Our target is a bacterial thioesterase domain-containing protein, and its sequence, possibly one domain of a longer chain, reads: MSDLTQEMTLNVISIFDNYQIELAEKGHLILSTEVTETALNYYGNAHGGYLFTLCDQVGGLVARTTGVESVTLQANANYLKAGHKGDKLMVEGRLVHGGRTTQVVDVTIHNQTGALLTKTSLTMFVTGRRHNG
The starting binder, a 67-residue minibinder, reads: DLLRRLRTLGRGMSDGSEESEAIAAEATERSQRLLEEEGIKDKDEIIRTFWRTYALVRREFEEAAAQ

This is the structural model for those sequences.
């Protein structure tokens, strides 16, 4: 007789072990990474949470390129095509609204064939500004 | 094979508009020239070179349209 508690497991997700910053400028950031075994869901595809966390991190980094600290206030993600182990991902964030208290960042993920996997819009709430001492 | 790979990337990035197709075509041409000049054969580096080049070309088109 099976024990359902033993069947209820979570996949381990690793997000930051193999990335490169390809471009970083005010309001624009490109990060590249590779989907590895630890980023997969039960079906063997890139986990939706892994893809979203890439978008959220890039959204925060785009805000930082404008000189602010921020937290994510709201995000909407559309998962348009599955990611697979070994995919090379282009995670691109572009500032589309640079307000005093809020910023909006669009983040897309494309794979090595150029296919769009994920499109996310994030609203960042500005919590502070960087100072040089 | 390089040109075909770059064209595939460009089509994936394009939304089908004439401007988007022009950006993809220019990014493909520049990427091919740069990769051949640098002797880059590594698949991952080819892809990343295209991504950076595409972003730069797109910005140039956007800046020209804003004038």
């Amino acid at each position: 007789m099976s024990d359902l508690t033993q069947e209820m497991t979570l996949n381990v997700i690793s997000i930051f072990d193999n990335y490169q910053i390809e471009l970083a400028e005010k309001g624009h950031l490109i990060l590249s990474t590779e989907v590895t075994e630890t980023a997969l869901n039960y079906y063997g595809n890139a986990h939706g949470g892994y893809l979203f966390t890439l978008c959220d991190q890039v959204g925060g980094l785009v805000a930082r390129t404008t000189g602010v600290e921020s937290v994510t206030l709201q995000a909407n993600a559309n998962y348009l095509k599955a990611g697979h182990k070994g995919d090379k991902l282009m995670v691109e964030g572009r500032l589309v609204h640079g307000g005093r208290t809020t910023q909006v960042v669009d983040v897309t993920i494309h794979n090595q064939t150029g296919a769009l996997l994920t499109k996310t819009s994030l609203t960042m709430f500005v919590t502070g500004r960087r100072h040089n001492g | 094979d390089l040109l075909r790979r770059l064209r595939t990337l460009g089509r994936g990035m394009s939304d089908g508009s004439e401007e988007s197709e022009a950006i993809a075509a220019e990014a493909t041409e520049r990427s091919q020239r740069l990769l051949e000049e640098e002797g880059i054969k590594d698949k991952d580096e080819i892809i990343r070179t295209f991504w950076r080049t595409y972003a730069l070309v797109r910005r140039e088109f956007e800046e020209a349209a804003a004038q």
Everything here is computed, not measured: the structures are models, and each effect on binding is a computational call, resting on how a structure prediction model judged the interface.

The first round puts two mutations into the parent sequence, our name for the best design so far: p.Met13Leu and p.Arg48Tyr. Met13, on the binder's first helix, packs against the target's Met90 and His110. Arg48, on the third helix, hydrogen-bonds to the target's Gln20 and both packs against and salt-bridges Glu22. Together, the mutations are predicted to bind worse, and the parent sequence stays. The model can't place the new side chains reliably, so we can't read their contacts. One likely factor is that tyrosine has no positive charge to offer Glu22.

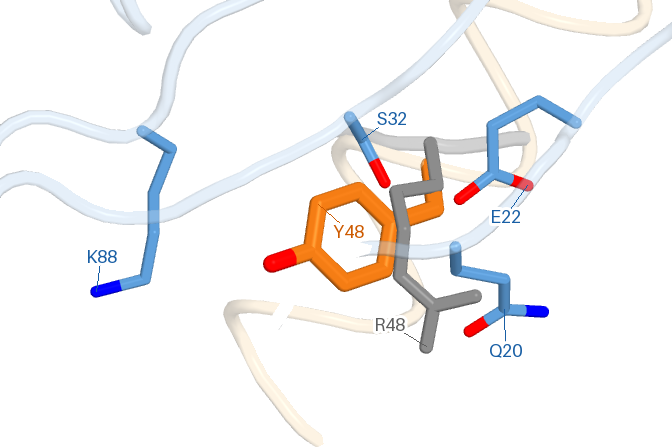
Close-up of p.Arg48Tyr with the target's Gln20, Glu22, Ser32 and Lys88; the old side chain is gray, the new one orange and the target's residues blue. Each close-up shows one of several predicted models, with close polar atoms joined by dashes; only those that persist from model to model count as bonds in the text.

The next round moves along helix 3, with p.Arg58Gln and p.Arg59Ile. In the parent sequence, Arg58 salt-bridges the target's Glu92 and packs on Arg94, despite the like charge there. Arg59 salt-bridges the target's Glu25. The predicted effect is strongly negative, and the parent sequence is unchanged. No trustworthy placement comes back for either new residue. Still, both mutations remove a positive charge that faces a target glutamate, which probably hurts.

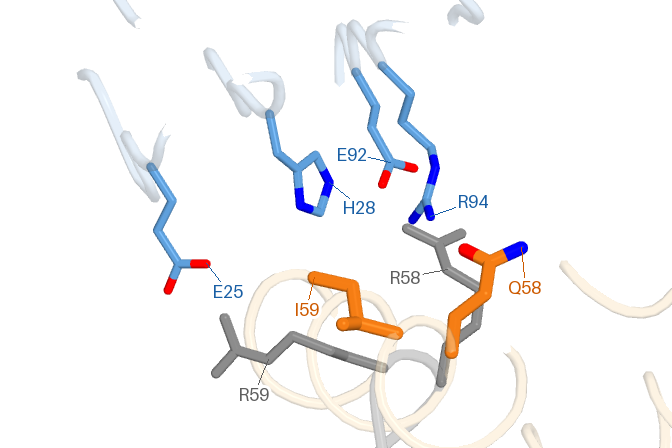
Close-up of p.Arg58Gln and p.Arg59Ile with the target's Glu25, His28, Glu92 and Arg94.

Now p.Met13Lys comes together with p.Arg52Lys. We've met Met13, sitting on Met90 and His110. Arg52, on helix 3, packs on the target's Glu22 and forms a salt bridge with it. The pair is disfavored by the calculation, so neither mutation is kept. The new contacts are too uncertain to interpret. Position 52 keeps its positive charge, so the likelier problem is a charged lysine where methionine made nonpolar contact with Met90.

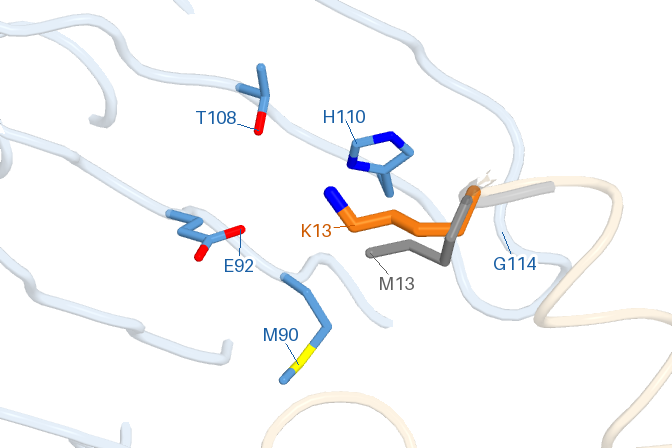
Close-up of p.Met13Lys with the target's Met90, Glu92, Thr108, His110 and Gly114.

Position 13 changes again in the following round, this time to histidine, p.Met13His, alongside p.Arg58Glu. The residues being replaced are the methionine on Met90 and His110, and the arginine paired with Glu92. This combination is predicted to be severely damaging, and the parent sequence holds. The variant has no dependable pose at either position. The charge reversal at 58 is a plausible cause, since it sets a glutamate where the target already has Glu92.

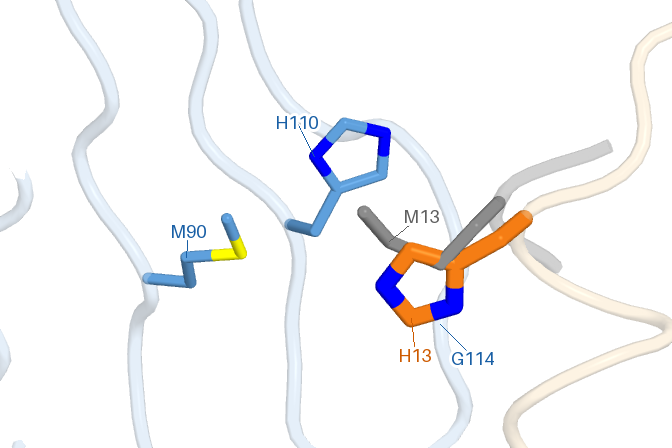
Close-up of p.Met13His, with the variant laid onto the earlier design's pose, and the target's Met90, His110 and Gly114.

What if the charges stay and only the side chains change? This round has p.Arg58Lys and p.Glu62Asp. Arg58 bridges to Glu92, while Glu62, one turn further along helix 3, salt-bridges the target's Arg94. The pair is predicted to bind worse, and both mutations are dropped. The model isn't sure where the new side chains go. Because both charges are preserved, charge alone can't explain the loss; size and shape may matter too, aspartate being shorter than glutamate.

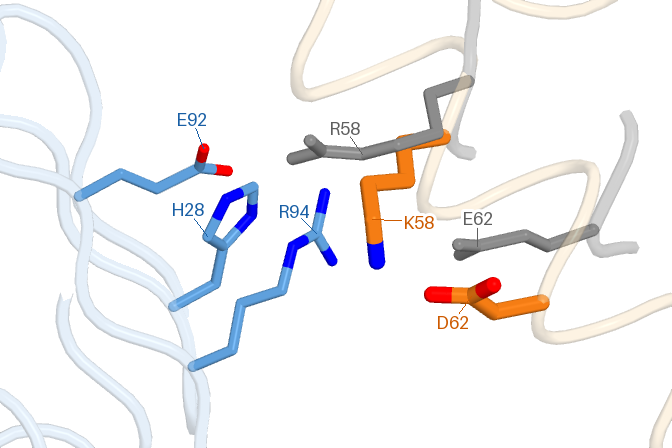
Close-up of p.Arg58Lys and p.Glu62Asp with the target's His28, Glu92 and Arg94.

Next come two tyrosines, p.Arg58Tyr and p.Arg59Tyr, replacing the arginines that bridge to the target's Glu92 and Glu25. The calculation disfavors them by a wide margin, and the parent sequence remains as it was. Neither tyrosine is placed with confidence. The simplest inference is the same as for glutamine and isoleucine here: two positive charges opposite two glutamates are gone.

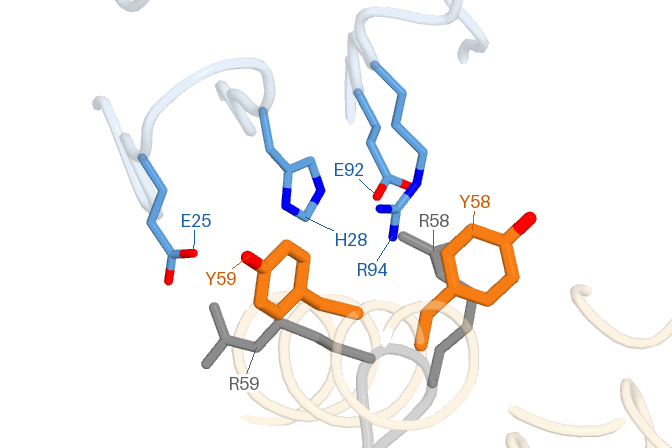
Close-up of p.Arg58Tyr and p.Arg59Tyr with the target's Glu25, His28, Glu92 and Arg94.

We turn to the aromatic and greasy part of helix 3, with p.Trp51Phe and p.Leu56Phe. Trp51 spreads over the target's Ser32, Lys88, Leu89 and Met90; Leu56 has no steady contact with the target. This pair is predicted to be advantageous, so both phenylalanines enter the parent sequence. Phe51 now packs on Met90 and His110, and the binder's Ile47 adds Met90 to its existing contact with Gln112. Met13 lets go of Met90, and Phe56 still has no steady partner. Perhaps the smaller ring at 51 makes room for Ile47, though the round doesn't separate the two mutations.

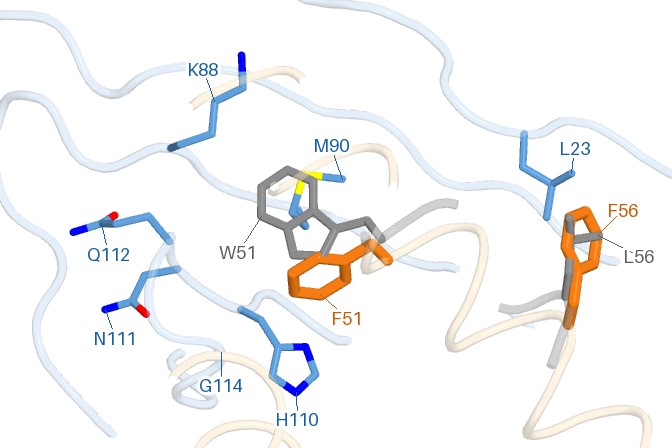
Close-up of p.Trp51Phe and p.Leu56Phe with the target's Leu23, Lys88, Met90, His110, Asn111, Gln112 and Gly114.

Four mutations go into this round: p.Gln32Leu and p.Leu34Ile on helix 2, and p.Ile47Arg and p.Phe56Arg on helix 3. Only Ile47 has steady target contacts to begin with, on Met90 and Gln112. The predicted effect is negative, and none of the four is carried forward. Arg47 trades Met90 for Lys88 while holding on to Gln112, and Arg56 gains Leu23. The helix 2 residues still touch nothing steadily. Placing an arginine against Lys88 brings two positive charges together, which may be part of the cost.

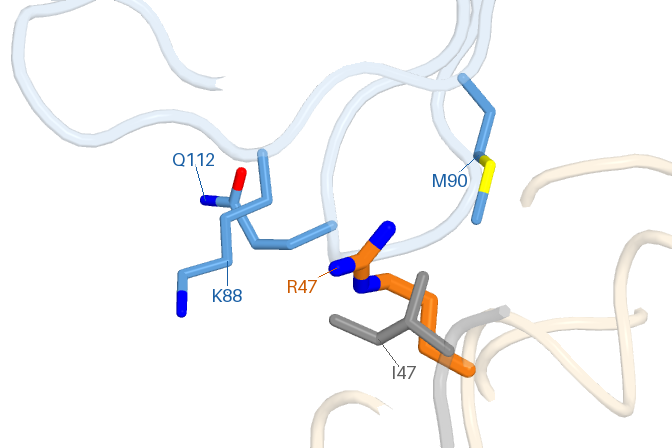
Close-up of p.Ile47Arg with the target's Lys88, Met90 and Gln112.

The same patch gets p.Ile47Glu and p.Phe51Leu. Ile47 packs on the target's Met90 and Gln112, and Phe51 on Met90 and His110. The result is predicted to bind far worse, leaving the parent sequence in place. We get no firm view of the new contacts. A charged glutamate is a poor match for Met90, and leucine lacks phenylalanine's aromatic ring; either could contribute.

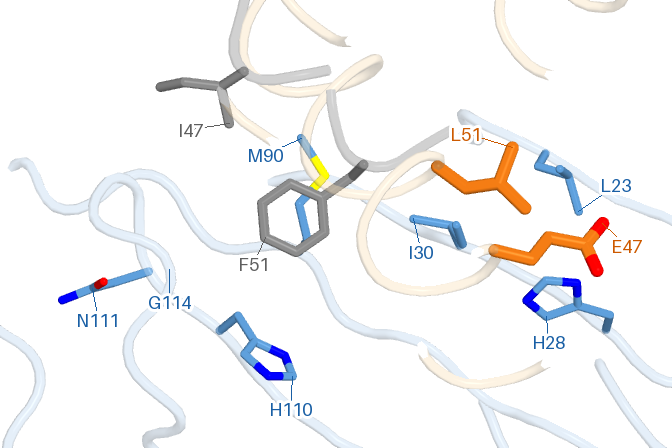
Close-up of p.Phe51Leu and p.Ile47Glu with the target's Leu23, His28, Ile30, Met90, His110, Asn111 and Gly114.

Here p.Leu9Ala, p.Gly12Ala and p.Met13Leu on helix 1 join p.Ile47Trp on helix 3. Leu9 packs on the target's Thr113, Gly12 lightly brushes Thr113, Gly114 and Ala115, Met13 packs on His110 and Gly114, and Ile47 sits on Met90 and Gln112. The set is predicted to be damaging and goes no further. Yet several contacts grow: Trp47 adds Gly114, Ala12 packs on Gly114, and Phe51 reaches Ile30 and Glu92. Against that, Ala9 loses its steady contact and Leu13 keeps only His110. The smaller alanine at 9 may weaken the hold on the loop, but more contact clearly isn't always better.

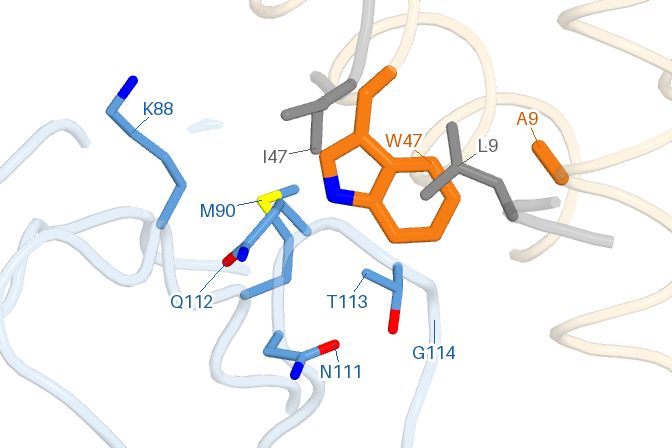
Close-up of p.Ile47Trp and p.Leu9Ala with the target's Lys88, Met90, Asn111, Gln112, Thr113 and Gly114.

A shorter round follows, p.Met13Tyr with p.Ile47Leu. The starting contacts are again His110 and Gly114 for Met13, and Met90 and Gln112 for Ile47. The calculation comes out heavily against the pair, and the parent sequence survives. Tyr13 keeps His110 but not Gly114; Leu47 keeps Gln112 but not Met90. Elsewhere, packing disappears between Asp44 and Lys88, Phe51 and His110, and Arg52 and Glu22. The bulkier tyrosine may disturb the fit, though we can't say which mutation is responsible.

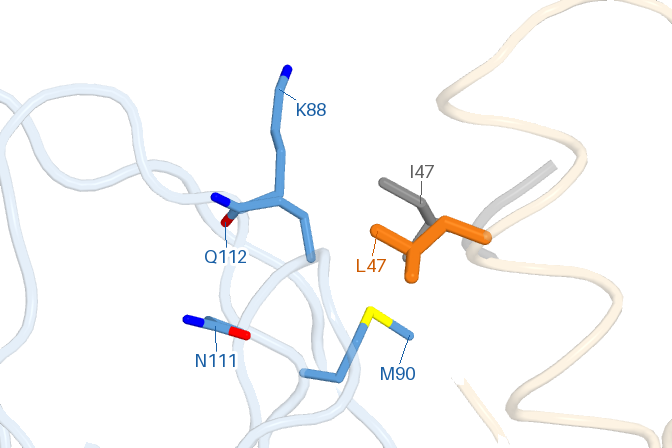
Close-up of p.Ile47Leu with the target's Lys88, Met90, Asn111 and Gln112.

Back to the two arginines facing the target's Glu22, with p.Arg48Lys and p.Arg52Lys. Both pack on that glutamate and salt-bridge it. The change is favored by the calculation, and both lysines join the parent sequence. Each keeps its packing and salt bridge with Glu22, while Lys48 also hydrogen-bonds to Gln20 and packs on Met90. Lysine preserves the positive charge, which fits with the contacts surviving; the extra ones at 48 may account for the gain.

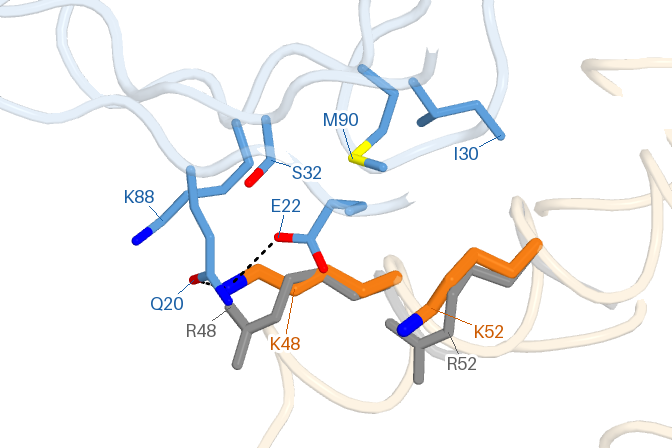
Close-up of p.Arg48Lys and p.Arg52Lys with the target's Gln20, Glu22, Ile30, Ser32, Lys88 and Met90.

This round combines p.Met13Lys, p.Ile47Met, p.Phe56Trp and p.Arg58His. In the current parent sequence, Met13 packs on His110, Ile47 on Met90 and Gln112, and Phe56 on Leu23, while Arg58 keeps its bridge to Glu92. The predicted effect is negative, and by a large amount, so all four are discarded. With no reliable pose, the contacts offer little guidance. Histidine is at best a weaker positive charge than arginine, which may count against it beside Glu92.

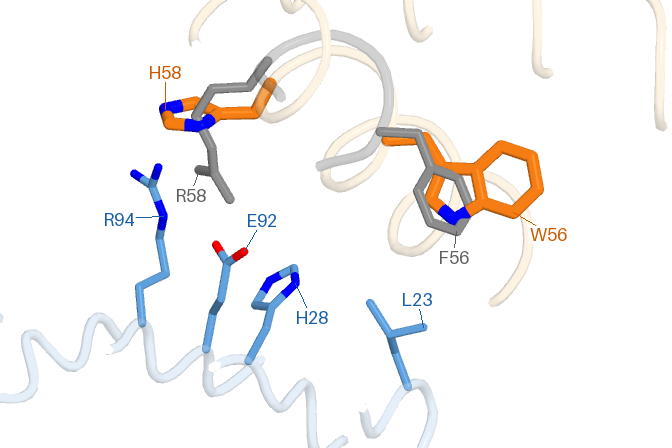
Close-up of p.Arg58His and p.Phe56Trp, with the variant laid onto the earlier design's pose, and the target's Leu23, His28, Glu92 and Arg94.

Another foursome: p.Arg5Leu on helix 1, with p.Lys43Glu, p.Asp44Asn and p.Ile46Ala on helix 3. Only Asp44 contacts the target steadily, packing on Lys88 and salt-bridging it. The group is predicted to bind better, and all four mutations are carried forward. Asn44 still packs on Lys88 but, being neutral, gives up the salt bridge. Leu5 grazes Gln112, Glu43 and Ala46 make no steady contact, and Lys48 loses its packing on Met90. These contacts don't explain the improvement, and nothing isolates its source.

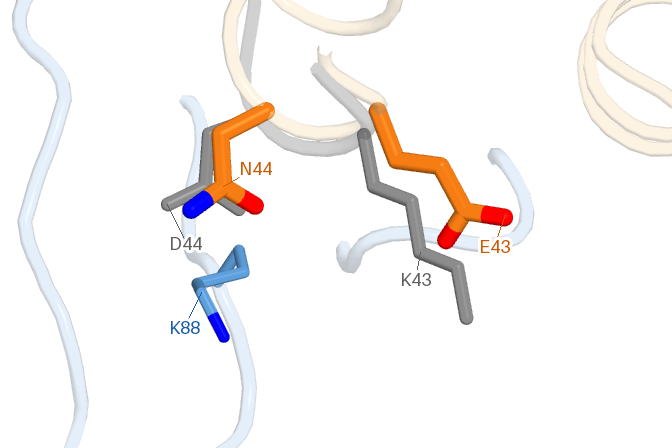
Close-up of p.Asp44Asn and p.Lys43Glu with the target's Lys88.

Now we have p.Met13Leu and p.Lys52Arg. Met13 packs on the target's His110 and Gly114, and Lys52 packs on and salt-bridges Glu22. The pair is predicted to bind far worse, and the parent sequence doesn't change. Arg52 retains both interactions with Glu22, whereas Leu13 loses Gly114. That one lost contact may matter, but it hardly accounts for so large a drop.

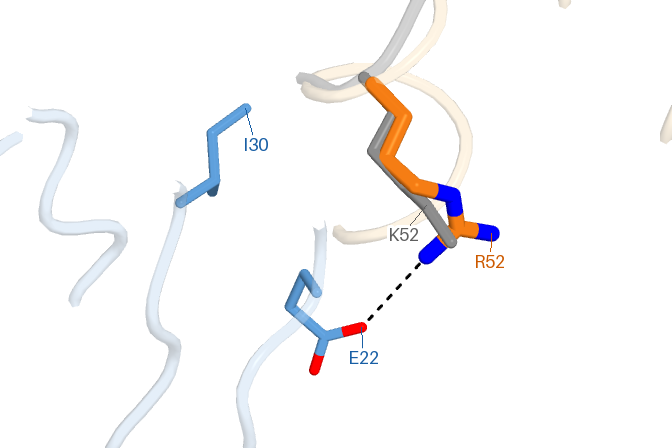
Close-up of p.Lys52Arg with the target's Glu22 and Ile30.

In this round, tryptophan returns through p.Phe51Trp, next to p.Ala55Ser. Phe51 packs on Met90 and His110, and Ala55 lightly touches His28, Ile30 and Glu92. The pair is strongly disfavored, and both mutations are left behind. Trp51 covers Ser32, Lys88, Leu89 and Met90 but loses His110, and Ile47 drops both Met90 and Gln112. Ser55 adds only a light touch on Leu23. The larger tryptophan may be crowding Ile47 out, although serine's share is unknown.

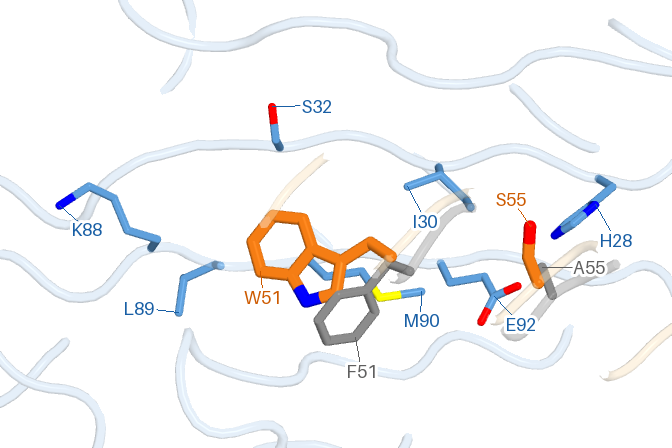
Close-up of p.Phe51Trp and p.Ala55Ser with the target's His28, Ile30, Ser32, Lys88, Leu89, Met90 and Glu92.

Staying on helix 3, we take p.Ala55Asn and p.Arg58Asp. Ala55 makes its light contacts with His28, Ile30 and Glu92, and Arg58 has its salt bridge to Glu92. This is predicted to be highly damaging, and the parent sequence stands. The new side chains can't be positioned with confidence. Aspartate would put negative charge near Glu92, a likely source of repulsion.

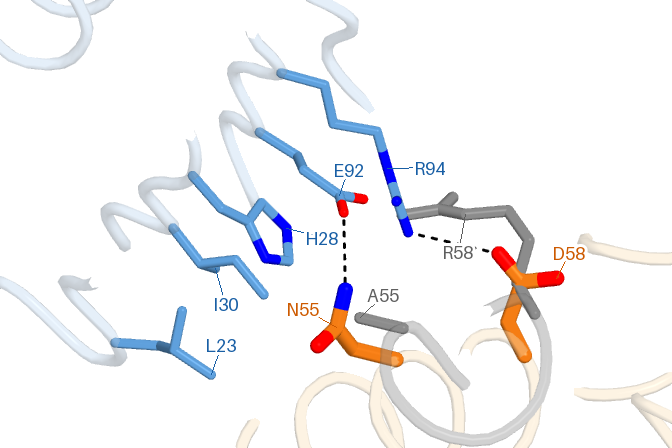
Close-up of p.Ala55Asn and p.Arg58Asp with the target's Leu23, His28, Ile30, Glu92 and Arg94.

Then p.Leu5Phe on helix 1 meets p.Arg58Tyr on helix 3. Leu5 only grazes Gln112; Arg58 bridges to Glu92 and packs on Arg94. The predicted effect is markedly negative, and neither mutation is adopted. Phe5 still only grazes Gln112. Tyr58 keeps Arg94 but has no charge with which to bridge Glu92, a likely part of the loss. The binder's Thr8 also loses Thr113, and Glu62 its salt bridge to Arg94.

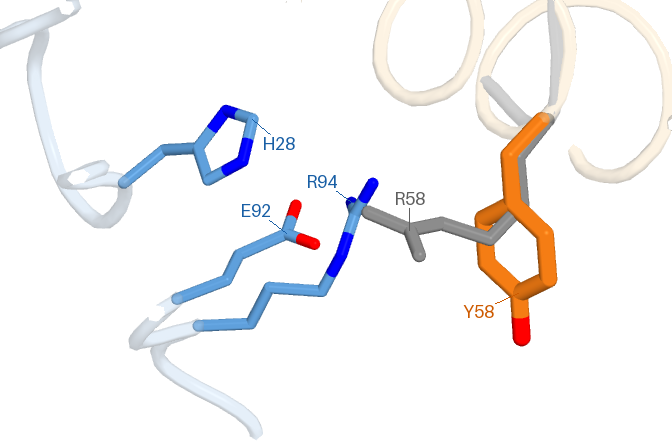
Close-up of p.Arg58Tyr with the target's His28, Glu92 and Arg94.

That closes the series, and the overall best is the parent sequence carrying Phe51 and Phe56, Lys48 and Lys52, and Leu5, Glu43, Asn44 and Ala46. It is predicted to bind far better than the starting design, with a confidently modelled interface: DLLRLLRTLGRGMSDGSEESEAIAAEATERSQRLLEEEGIKDENEAIKTFFKTYAFVRREFEEAAAQ

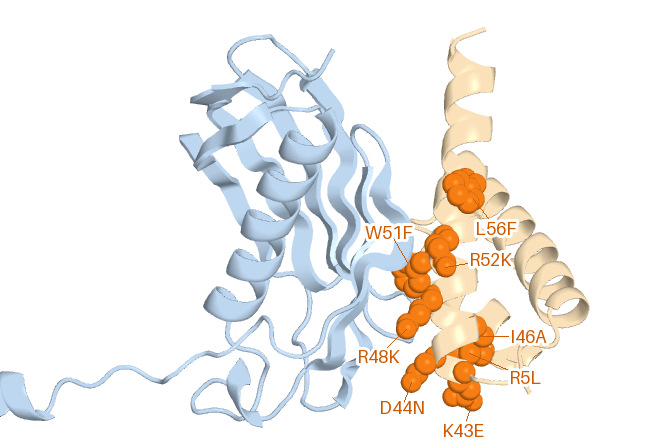
The whole final complex, with the target pale blue, the binder pale orange and the side chains that differ from the start shown as orange spheres.

So what does this target want from a binder? The predictions favor a third helix with charges matched to the target's. Positions 48 and 52 want positive side chains for Glu22, and lysine at both is the favored pairing. Arg58 faces Glu92, Arg59 faces Glu25, and Glu62 faces Arg94. Every replacement tried at 58 loses, even lysine, though always with a companion mutation, so the evidence is consistent but not clean.

Between those charges, the predictions favor a compact nonpolar patch: Ile47 on Met90 and Gln112, Phe51 on Met90 and His110, and Phe56 on Leu23. Charged or larger replacements at 47 lose, and so does tryptophan at 51, always in combination. On helix 1, Met13 against His110 and Gly114 outlasts leucine, lysine, histidine and tyrosine, again never tested alone, while Leu9 and Thr8 rest on Thr113. Small Ala55 suits its tight spot better than serine or asparagine in the pairs tried. At 44, a neutral asparagine on Lys88 is acceptable within a favorable group, so that salt bridge doesn't look essential.

What to avoid, then, is negative charge near Glu92, charge against Met90, and added bulk that costs neighboring residues their contacts.